The starting design is a helical minibinder of 80 residues, modelled with its second and fourth helices against strands and loops of the target, a protease complex subunit PrcB family protein from Nevskiaceae.

Target sequence: MKFWSSALLAMLLSGCASDLGWSLMFASEKKVEVRELARANVCGTQQELSAVSLFADAAEVERWQQSRGLHLIDTGAMPAGPYALVEMGLRPSSGYGVVISRKAGIRKDMLVLSSTYFSPAEGSTQAQVETSPCVLMALPPDFYRAVVVMNQSGVVQASTLNKE

Starting design: MKLSDLNFSDLSIRDSIARFLGSNFPDLFEGSILAIVEAIIARRGGVSDEKIRAALEKVDENPEDYDDAEAASALYDALQ

The predicted pose of the binder on its target:
């Protein structure tokens, strides 16, 4: 009868690192929702690395899209900010993209966006034209000091500090 | 829309997959559906149409288990 208790205690004791993970995981995560507003396959960047940019209001989004020579969205019709732009970066063909989960979390004052990055299969037929996929997201008004974009394998693809 | 309604020999297969996802996954954004369709089509030619159908069948077993990125991940990973 006492032996199951010993087995449970052994599993708990072997989890000293999990005690820290338990504290971080349960005490600090706030579940929030984010929402896709717009996307395009050509977003005017020459940078190959993925990036995330923050905009406080619709005027910042408008200035950004004008600076890229884009009309991604009617900024007068957007819900209130703030916003994030997730850019995959410059790619050599069609078949690349990123999808952002509407379920996000704030953990240790970081807003973590969950995503799936995809690329074309070897041997597939793709248009041989440069692309640069991006997705504009509406963010919650919660407090966070940084935004992090994680892919499906838990790898950070992009991050930025929230200067506001 | 049923999975059996998909005809991979049809030139409109892109639109058919989009309609399938839109009808069976009502919580996905339209933009996400289109991006997921492009991810599936980008894997085509490297995998068989039967494998694509099997991946769609798997996620369709429990469509409420998936948000946009989870659906994309499950389909993309099932197609290598």
């Amino acid at each position: 009868m006492k032996f199951w208790s010993s087995a449970l205690l052994a599993m708990l004791l072997s989890g000293c690192a999990s005690d820290l993970g338990w504290s971080l995981m349960f005490a600090s995560e706030k579940k929030v929702e984010v929402r896709e507003l717009a996307r395009a396959n050509v977003c005017g960047t020459q940078q190959e690395l993925s990036a995330v940019s923050l905009f406080a209001d619709a005027a910042e989004v408008e200035r950004w899209q004008q600076s890229r020579g884009l009309h991604l969205i009617d900024t007068g019709a957007m819900p209130a900010g703030p916003y994030a732009l997730v850019e995959m970066g410059l790619r050599p063909s069609s078949g690349y993209g990123v999808v952002i989960s509407r379920k996000a979390g704030i953990r240790k004052d970081m807003l973590v966006l969950s995503s799936t990055y995809f690329s074309p299969a070897e041997g597939s037929t793709q248009a041989q034209v440069e692309t640069s996929p991006c997705v504009l997201m509406a963010l919650p008004p919660d407090f966070y000091r940084a935004v992090v974009v994680m892919n499906q394998s838990g790898v950070v693809q992009a991050s930025t500090l929230n200067k506001e | 829309m049923k999975l059996s309604d998909l005809n991979f020999s049809d030139l409109s297969i892109r639109d058919s997959i989009a309609r399938f996802l839109g009808s069976n996954f009502p919580d996905l954004f339209e933009g996400s559906i289109l991006a997921i369709v492009e991810a599936i089509i980008a894997r085509r030619g490297g995998v068989s149409d039967e494998k694509i159908r099997a991946a769609l069948e798997k996620v369709d077993e429990n469509p409420e288990d998936y948000d946009d990125a989870e659906a994309a991940s499950a389909l993309y990973d099932a197609l290598q």

In the binder's helix 2, Ala39 rests on target Phe118, while Ala42 and Arg43 meet the target loop around Ala121. Helix 4 lies across target Val99, Ser101 and Thr116, with binder Asp68 salt-bridged to target Arg102 and binder Tyr76 against target Phe118. All structures and outcomes here come from prediction, not experiment, so real binding may differ. Every replacement is made in the binder, on the baseline: the best design so far.

What happens on changing glycine 31 to asparagine and tyrosine 76 to aspartate? Predicted affinity decreases, and the mutant cannot be placed reliably. The backbone of Gly31 had hydrogen-bonded to target Arg39, and Tyr76 had touched target Phe118 and Ser119. Losing the ring may matter, but either replacement could be responsible.

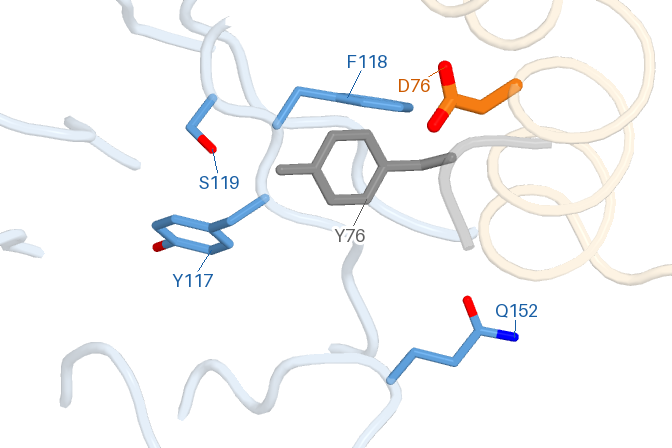
Tyrosine 76 to aspartate near target Phe118 and Ser119, with the old side chain gray, the new one orange and target residues blue. These views use one predicted model apiece and draw its polar contacts as dashes; a bond that most other predictions lack is treated as absent in the text.

How does the design take serine 32 to aspartate, aspartate 68 to lysine and serine 73 to tyrosine? The predicted loss is large, leaving the binding mode uncertain. Lysine puts a positive charge where Asp68 paired with target Arg102, and tyrosine may crowd target Thr116, though neither effect is isolated.

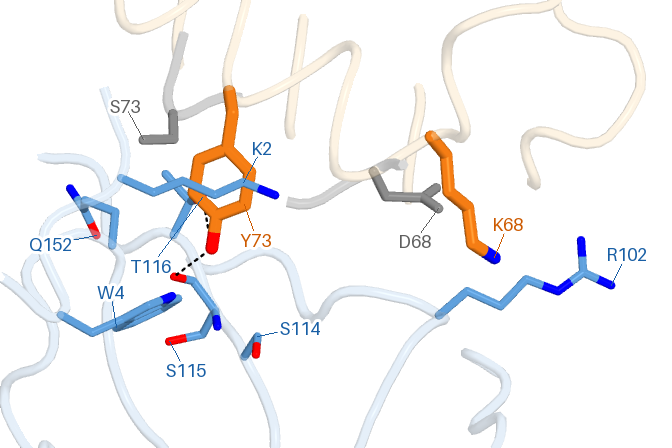
Serine 73 to tyrosine and aspartate 68 to lysine, with target Arg102, Thr116 and Gln152.

What about phenylalanine 29 to serine, alanine 39 to isoleucine and arginine 43 to isoleucine? The modelled interface deteriorates, with no dependable placement. The original residues touched target Glu36, Phe118 and Ala121 respectively, so several areas are disturbed at once.

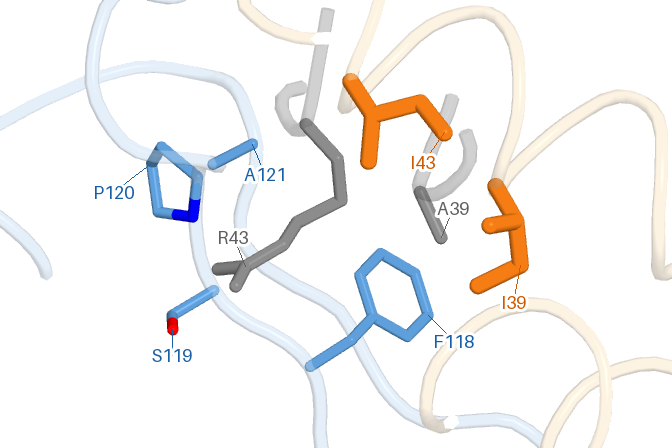
Arginine 43 to isoleucine and alanine 39 to isoleucine, with target Phe118 through Ala121.

What comes of leucine 11 to alanine, glutamate 57 to aspartate and serine 73 to alanine? There is a predicted gain, and this mutant becomes the baseline. Ser73 lay against target Thr116, whereas Ala73 meets target Gln152. Alanine is small and favors helices, which may help. The other two positions make no lasting target contact but could also contribute.

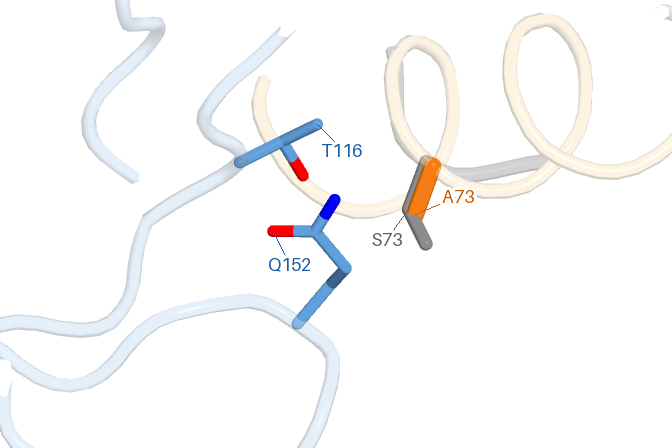
Serine 73 to alanine, with target Thr116 and Gln152.

What does alanine 39 to leucine do alone? Predicted affinity increases greatly, and the replacement is kept. Both residues touch target Phe118, but leucine's longer, nonpolar side chain probably covers the ring more fully. Binder Arg43 also gains a hydrogen bond to the backbone of target Pro120.

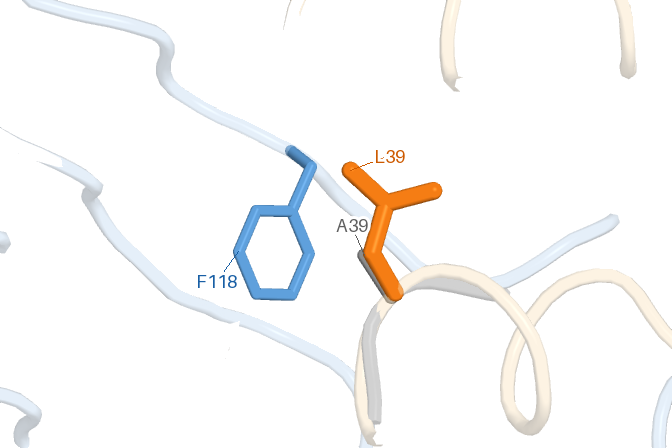
Alanine 39 to leucine beside target Phe118.

How do arginine 43 to asparagine, glutamate 70 to glutamine and alanine 73 to arginine fare? They are predicted to diminish binding sharply. Asn43 lacks arginine's hydrogen bonds to the backbone of target Ser119 and Pro120 and only grazes the loop, while binder Ala42 loses its hold on target Pro120 and Ala121. Arg73 bonds to the backbone of target Gln152, apparently without compensating. Position 70 has no stable contact.

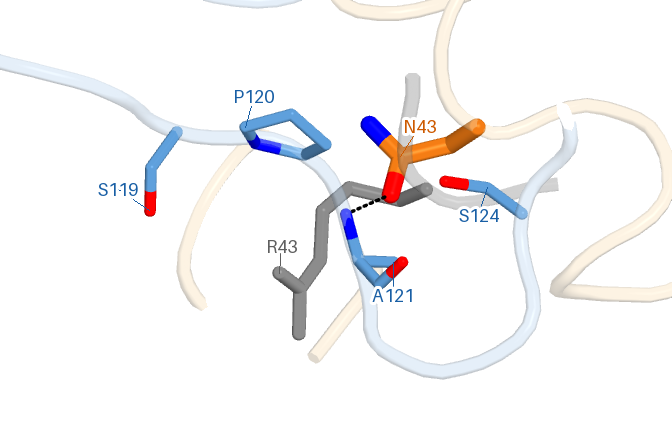
Arginine 43 to asparagine, with target Ser119, Pro120, Ala121 and Ser124.

What follows from isoleucine 41 to leucine and aspartate 68 to asparagine? The modelled interface improves, and both join the baseline. Position 68 trades its salt bridge with target Arg102 for a hydrogen bond to the backbone of target Ile100, plausibly because an amide can donate one where a carboxylate cannot. Leu41 just brushes target Gln126, and binder Ser32 now bonds to target Glu36. The credit cannot be divided.

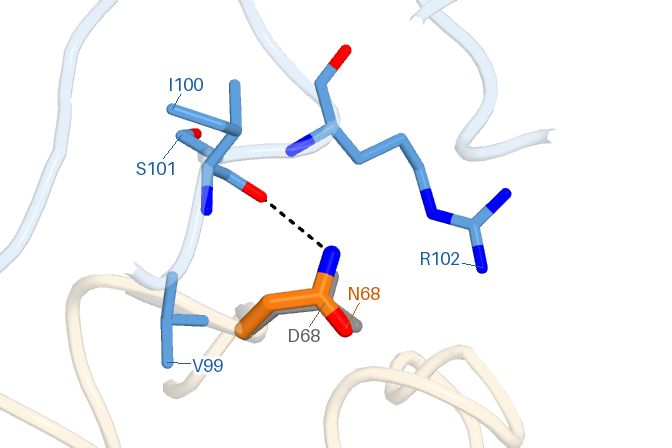
Aspartate 68 to asparagine, with target Val99 through Arg102.

And aspartate 27 to glutamate with leucine 39 to tyrosine? The result is a predicted loss. Glu27 keeps the backbone hydrogen bond to target Arg102, and Tyr39 still touches target Phe118. However, binder Ala42 loses contact with target Gly95, Pro120 and Ala121, suggesting that the bulkier ring props the helix away from the loop.

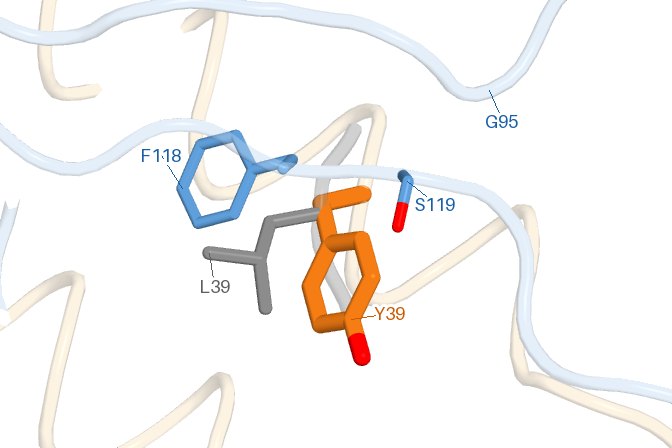
Leucine 39 to tyrosine, with target Gly95, Phe118 and Ser119.

Where do arginine 43 to histidine and glutamate 61 to lysine lead? Predicted affinity increases, making this the new baseline. His43 stays against target Ala121 but gives up arginine's hydrogen bonds, and position 61 remains out of steady contact. Binder Ala42 gains a hydrogen bond to target Gln126, and binder Asn68 reaches target Val99 and the Arg102 backbone. Other contacts disappear, so the cause is unclear.

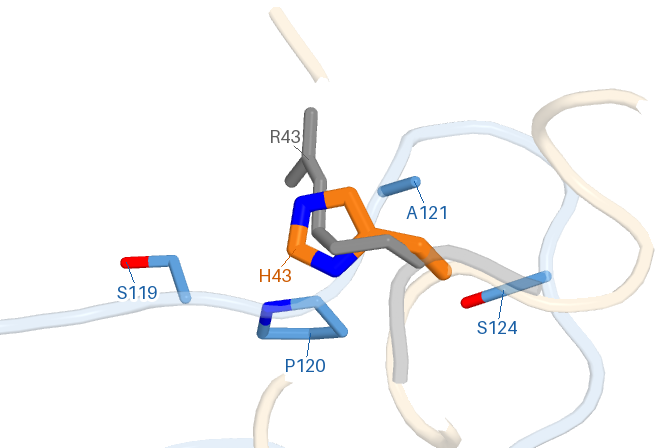
Arginine 43 to histidine, with target Ser119, Pro120, Ala121 and Ser124.

What is the effect of glycine 46 to alanine and alanine 73 to phenylalanine? The pair is predicted to diminish binding. Ala46 settles against target Ser124, and Phe73 retains alanine's contacts with target Thr116 and Gln152. Yet the contacts just gained by binder Ala42 and Asn68 vanish, perhaps because added bulk shifts the fit.

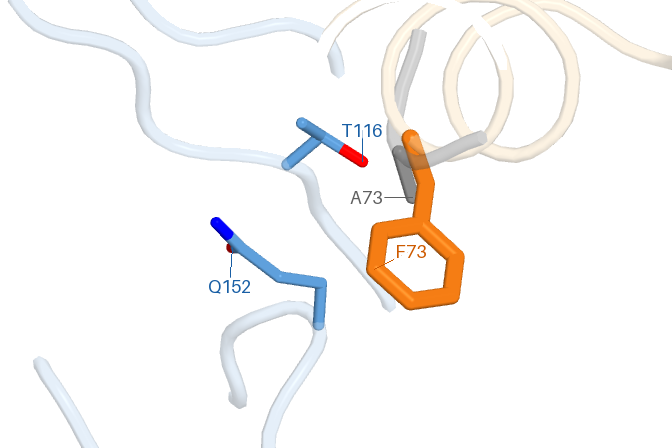
Alanine 73 to phenylalanine, with target Thr116 and Gln152.

How about phenylalanine 29 to leucine and asparagine 68 to tyrosine? The modelled interface deteriorates badly. Leu29 gives up phenylalanine's packing on target Glu36 and Arg102. Tyr68 lies on target Val99 and Ile100 but drops the bond to the Arg102 backbone. The binder shifts, breaking hydrogen bonds from its Gly31 and Ala42, and either replacement could drive that movement.

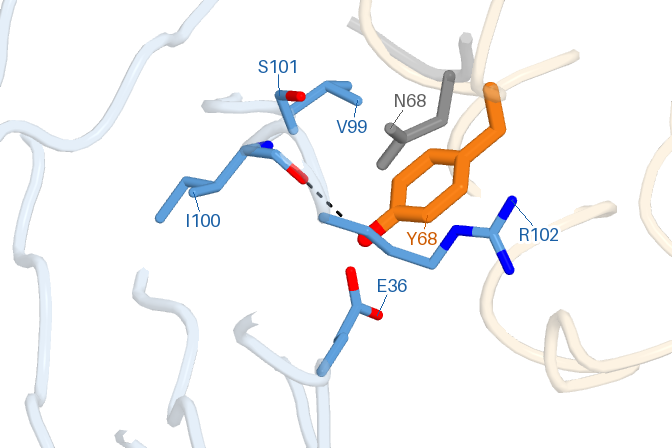
Asparagine 68 to tyrosine, with target Glu36 and Val99 through Arg102.

What does tyrosine 76 to arginine do by itself? It brings a large predicted loss. Arginine bonds to the backbone of target Tyr117, but both the packing on target Phe118 and the bond to the Ser119 backbone are gone. A flexible, charged chain seems a poor substitute for the ring.

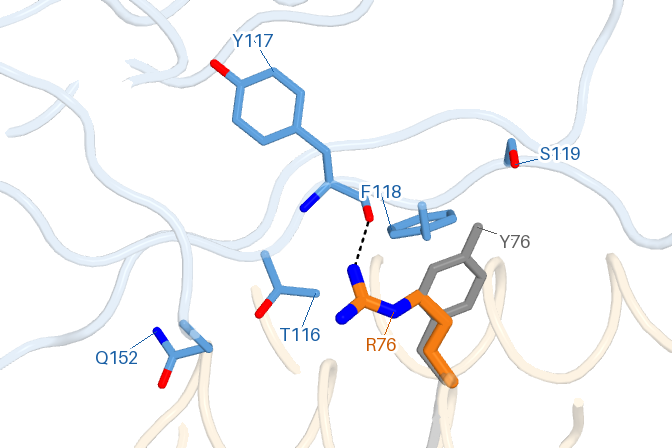
Tyrosine 76 to arginine, with target Tyr117, Phe118 and Ser119.

What happens with leucine 39 to methionine and alanine 69 to phenylalanine? Predicted affinity decreases steeply. Met39 still touches target Phe118. Phe69 reaches target Ser114 and Gln152 but loses alanine's contact with target Val99 and its backbone hydrogen bond to target Thr116, and binder Ala73 loses its packing too. The ring probably wedges helix 4 outward, though methionine may share the blame.

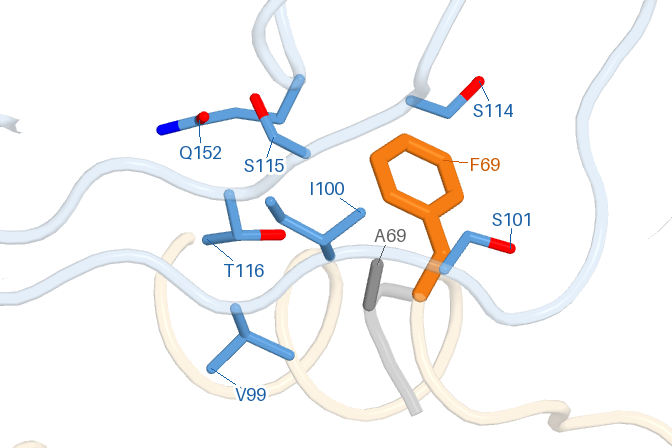
Alanine 69 to phenylalanine, with target Val99, Ser114, Thr116 and Gln152.

How does serine 32 to phenylalanine turn out? The predicted loss is severe, and no trustworthy placement emerges. Serine only skimmed target Glu36 and Val99, so the likely problem is too little room for a ring.

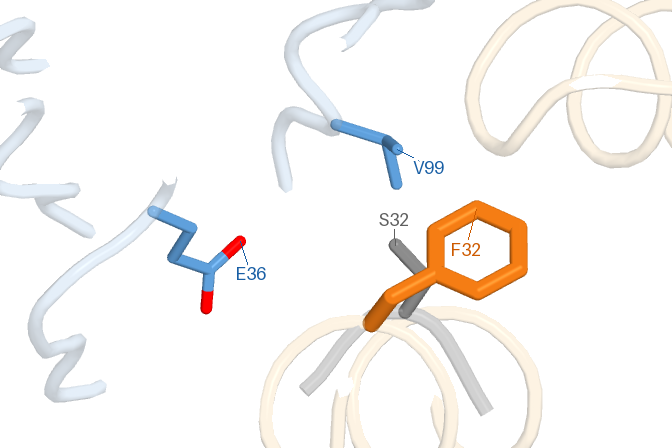
Serine 32 to phenylalanine, with target Glu36 and Val99.

What about alanine 35 to proline and leucine 39 to aspartate? They are predicted to diminish binding greatly, leaving the binder's position unresolved. Ala35 lightly touched target Arg39, Val99 and Phe118. Proline there may break helix 2, while aspartate puts a charge where leucine covered target Phe118.

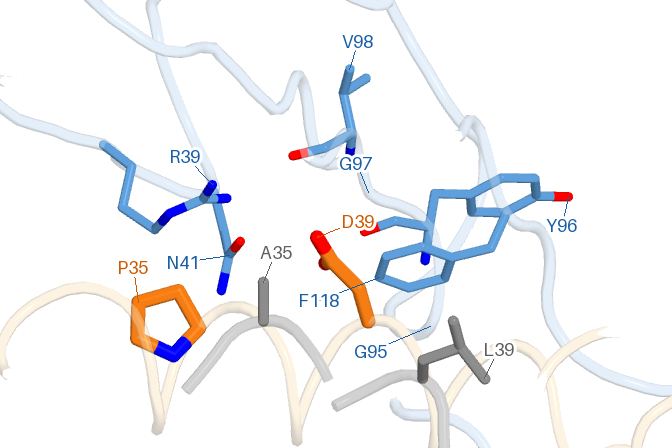
Leucine 39 to aspartate and alanine 35 to proline, overlaid on the baseline's pose, with target Arg39, Gly95 and Phe118.

How do alanine 42 to glutamine and alanine 72 to histidine affect the design? The modelled interface deteriorates drastically, with no convincing arrangement. Ala42 nestled against target Gly95 and Pro120, and Ala72 against target Val99 and Thr116. Either larger side chain could prevent that close approach.

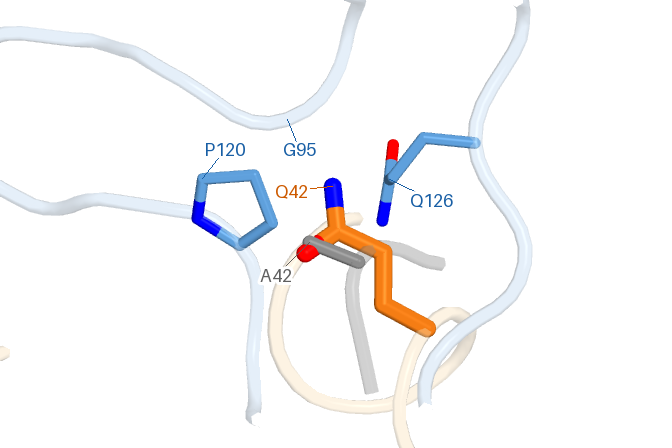
Alanine 42 to glutamine, with target Gly95, Pro120 and Gln126.

What comes of tyrosine 76 to glutamine? Predicted affinity decreases markedly. Glutamine still touches target Phe118, but its hydrogen bond goes to the backbone of target Tyr117 instead of Ser119. As with arginine, this suggests that tyrosine's flat ring and the reach of its hydroxyl are hard to replace.

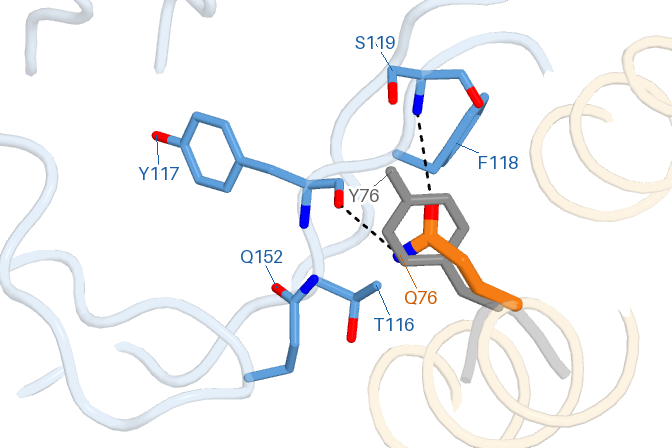
Tyrosine 76 to glutamine, with target Tyr117, Phe118 and Ser119.

And glutamate 38 to tyrosine, alanine 69 to glutamine and tyrosine 76 to serine? Together they give a large predicted loss and an unreliable pose. Glu38 hardly met target Phe118. The other replacements enlarge a snug alanine beside target Ser115 and remove the ring beside target Phe118, so either could explain the result.

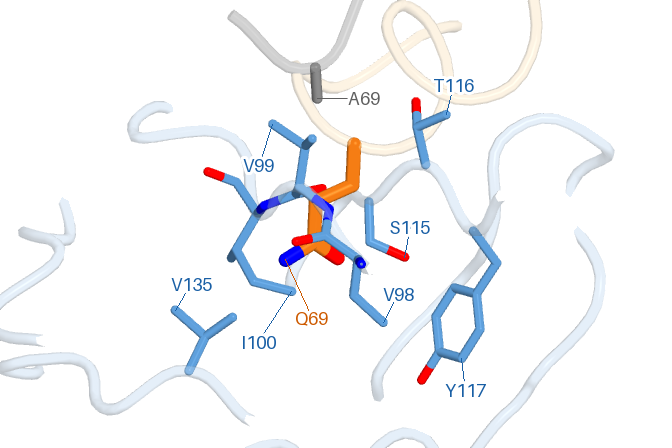
Alanine 69 to glutamine, overlaid on the baseline's pose, with target Val99, Ser115 and Thr116.

The best design overall is the baseline reached with histidine 43 and lysine 61, which also carries Ala11, Leu39, Leu41, Asp57, Asn68 and Ala73. Its interface is modelled with confidence, and its predicted gain over the start is large.

Final design: MKLSDLNFSDASIRDSIARFLGSNFPDLFEGSILAIVELILAHRGGVSDEKIRAALDKVDKNPEDYDNAEAAAALYDALQ

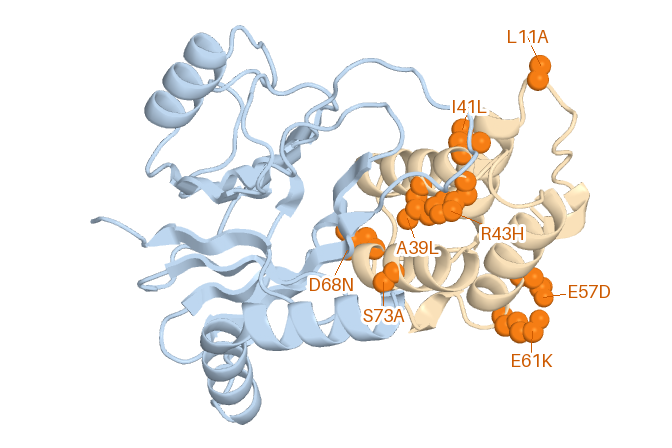
The final complex, with the target pale blue, the binder pale orange and side chains that differ from the start as orange spheres.

The predictions favor a binder that flanks target Phe118 with leucine at position 39 and tyrosine at 76, the choices best supported by single replacements. They favor alanine at 42, 69, 72 and 73, where the helices approach the target closely, and a small residue at 32. Asparagine at 68 appears to suit the backbone of target Ile100 and Arg102, and histidine at 43 fits against target Ala121, although neither was tested alone. Binder Asp27, Phe29, Gly31 and Asp67 complete the modelled interface, meeting target Arg102, Glu36, Arg39 and Lys103 respectively. The predictions argue against a flexible polar replacement for Tyr76 or a ring at 32 and, less certainly, against bulk at the close-fitting alanines, charge at 39 or proline within helix 2.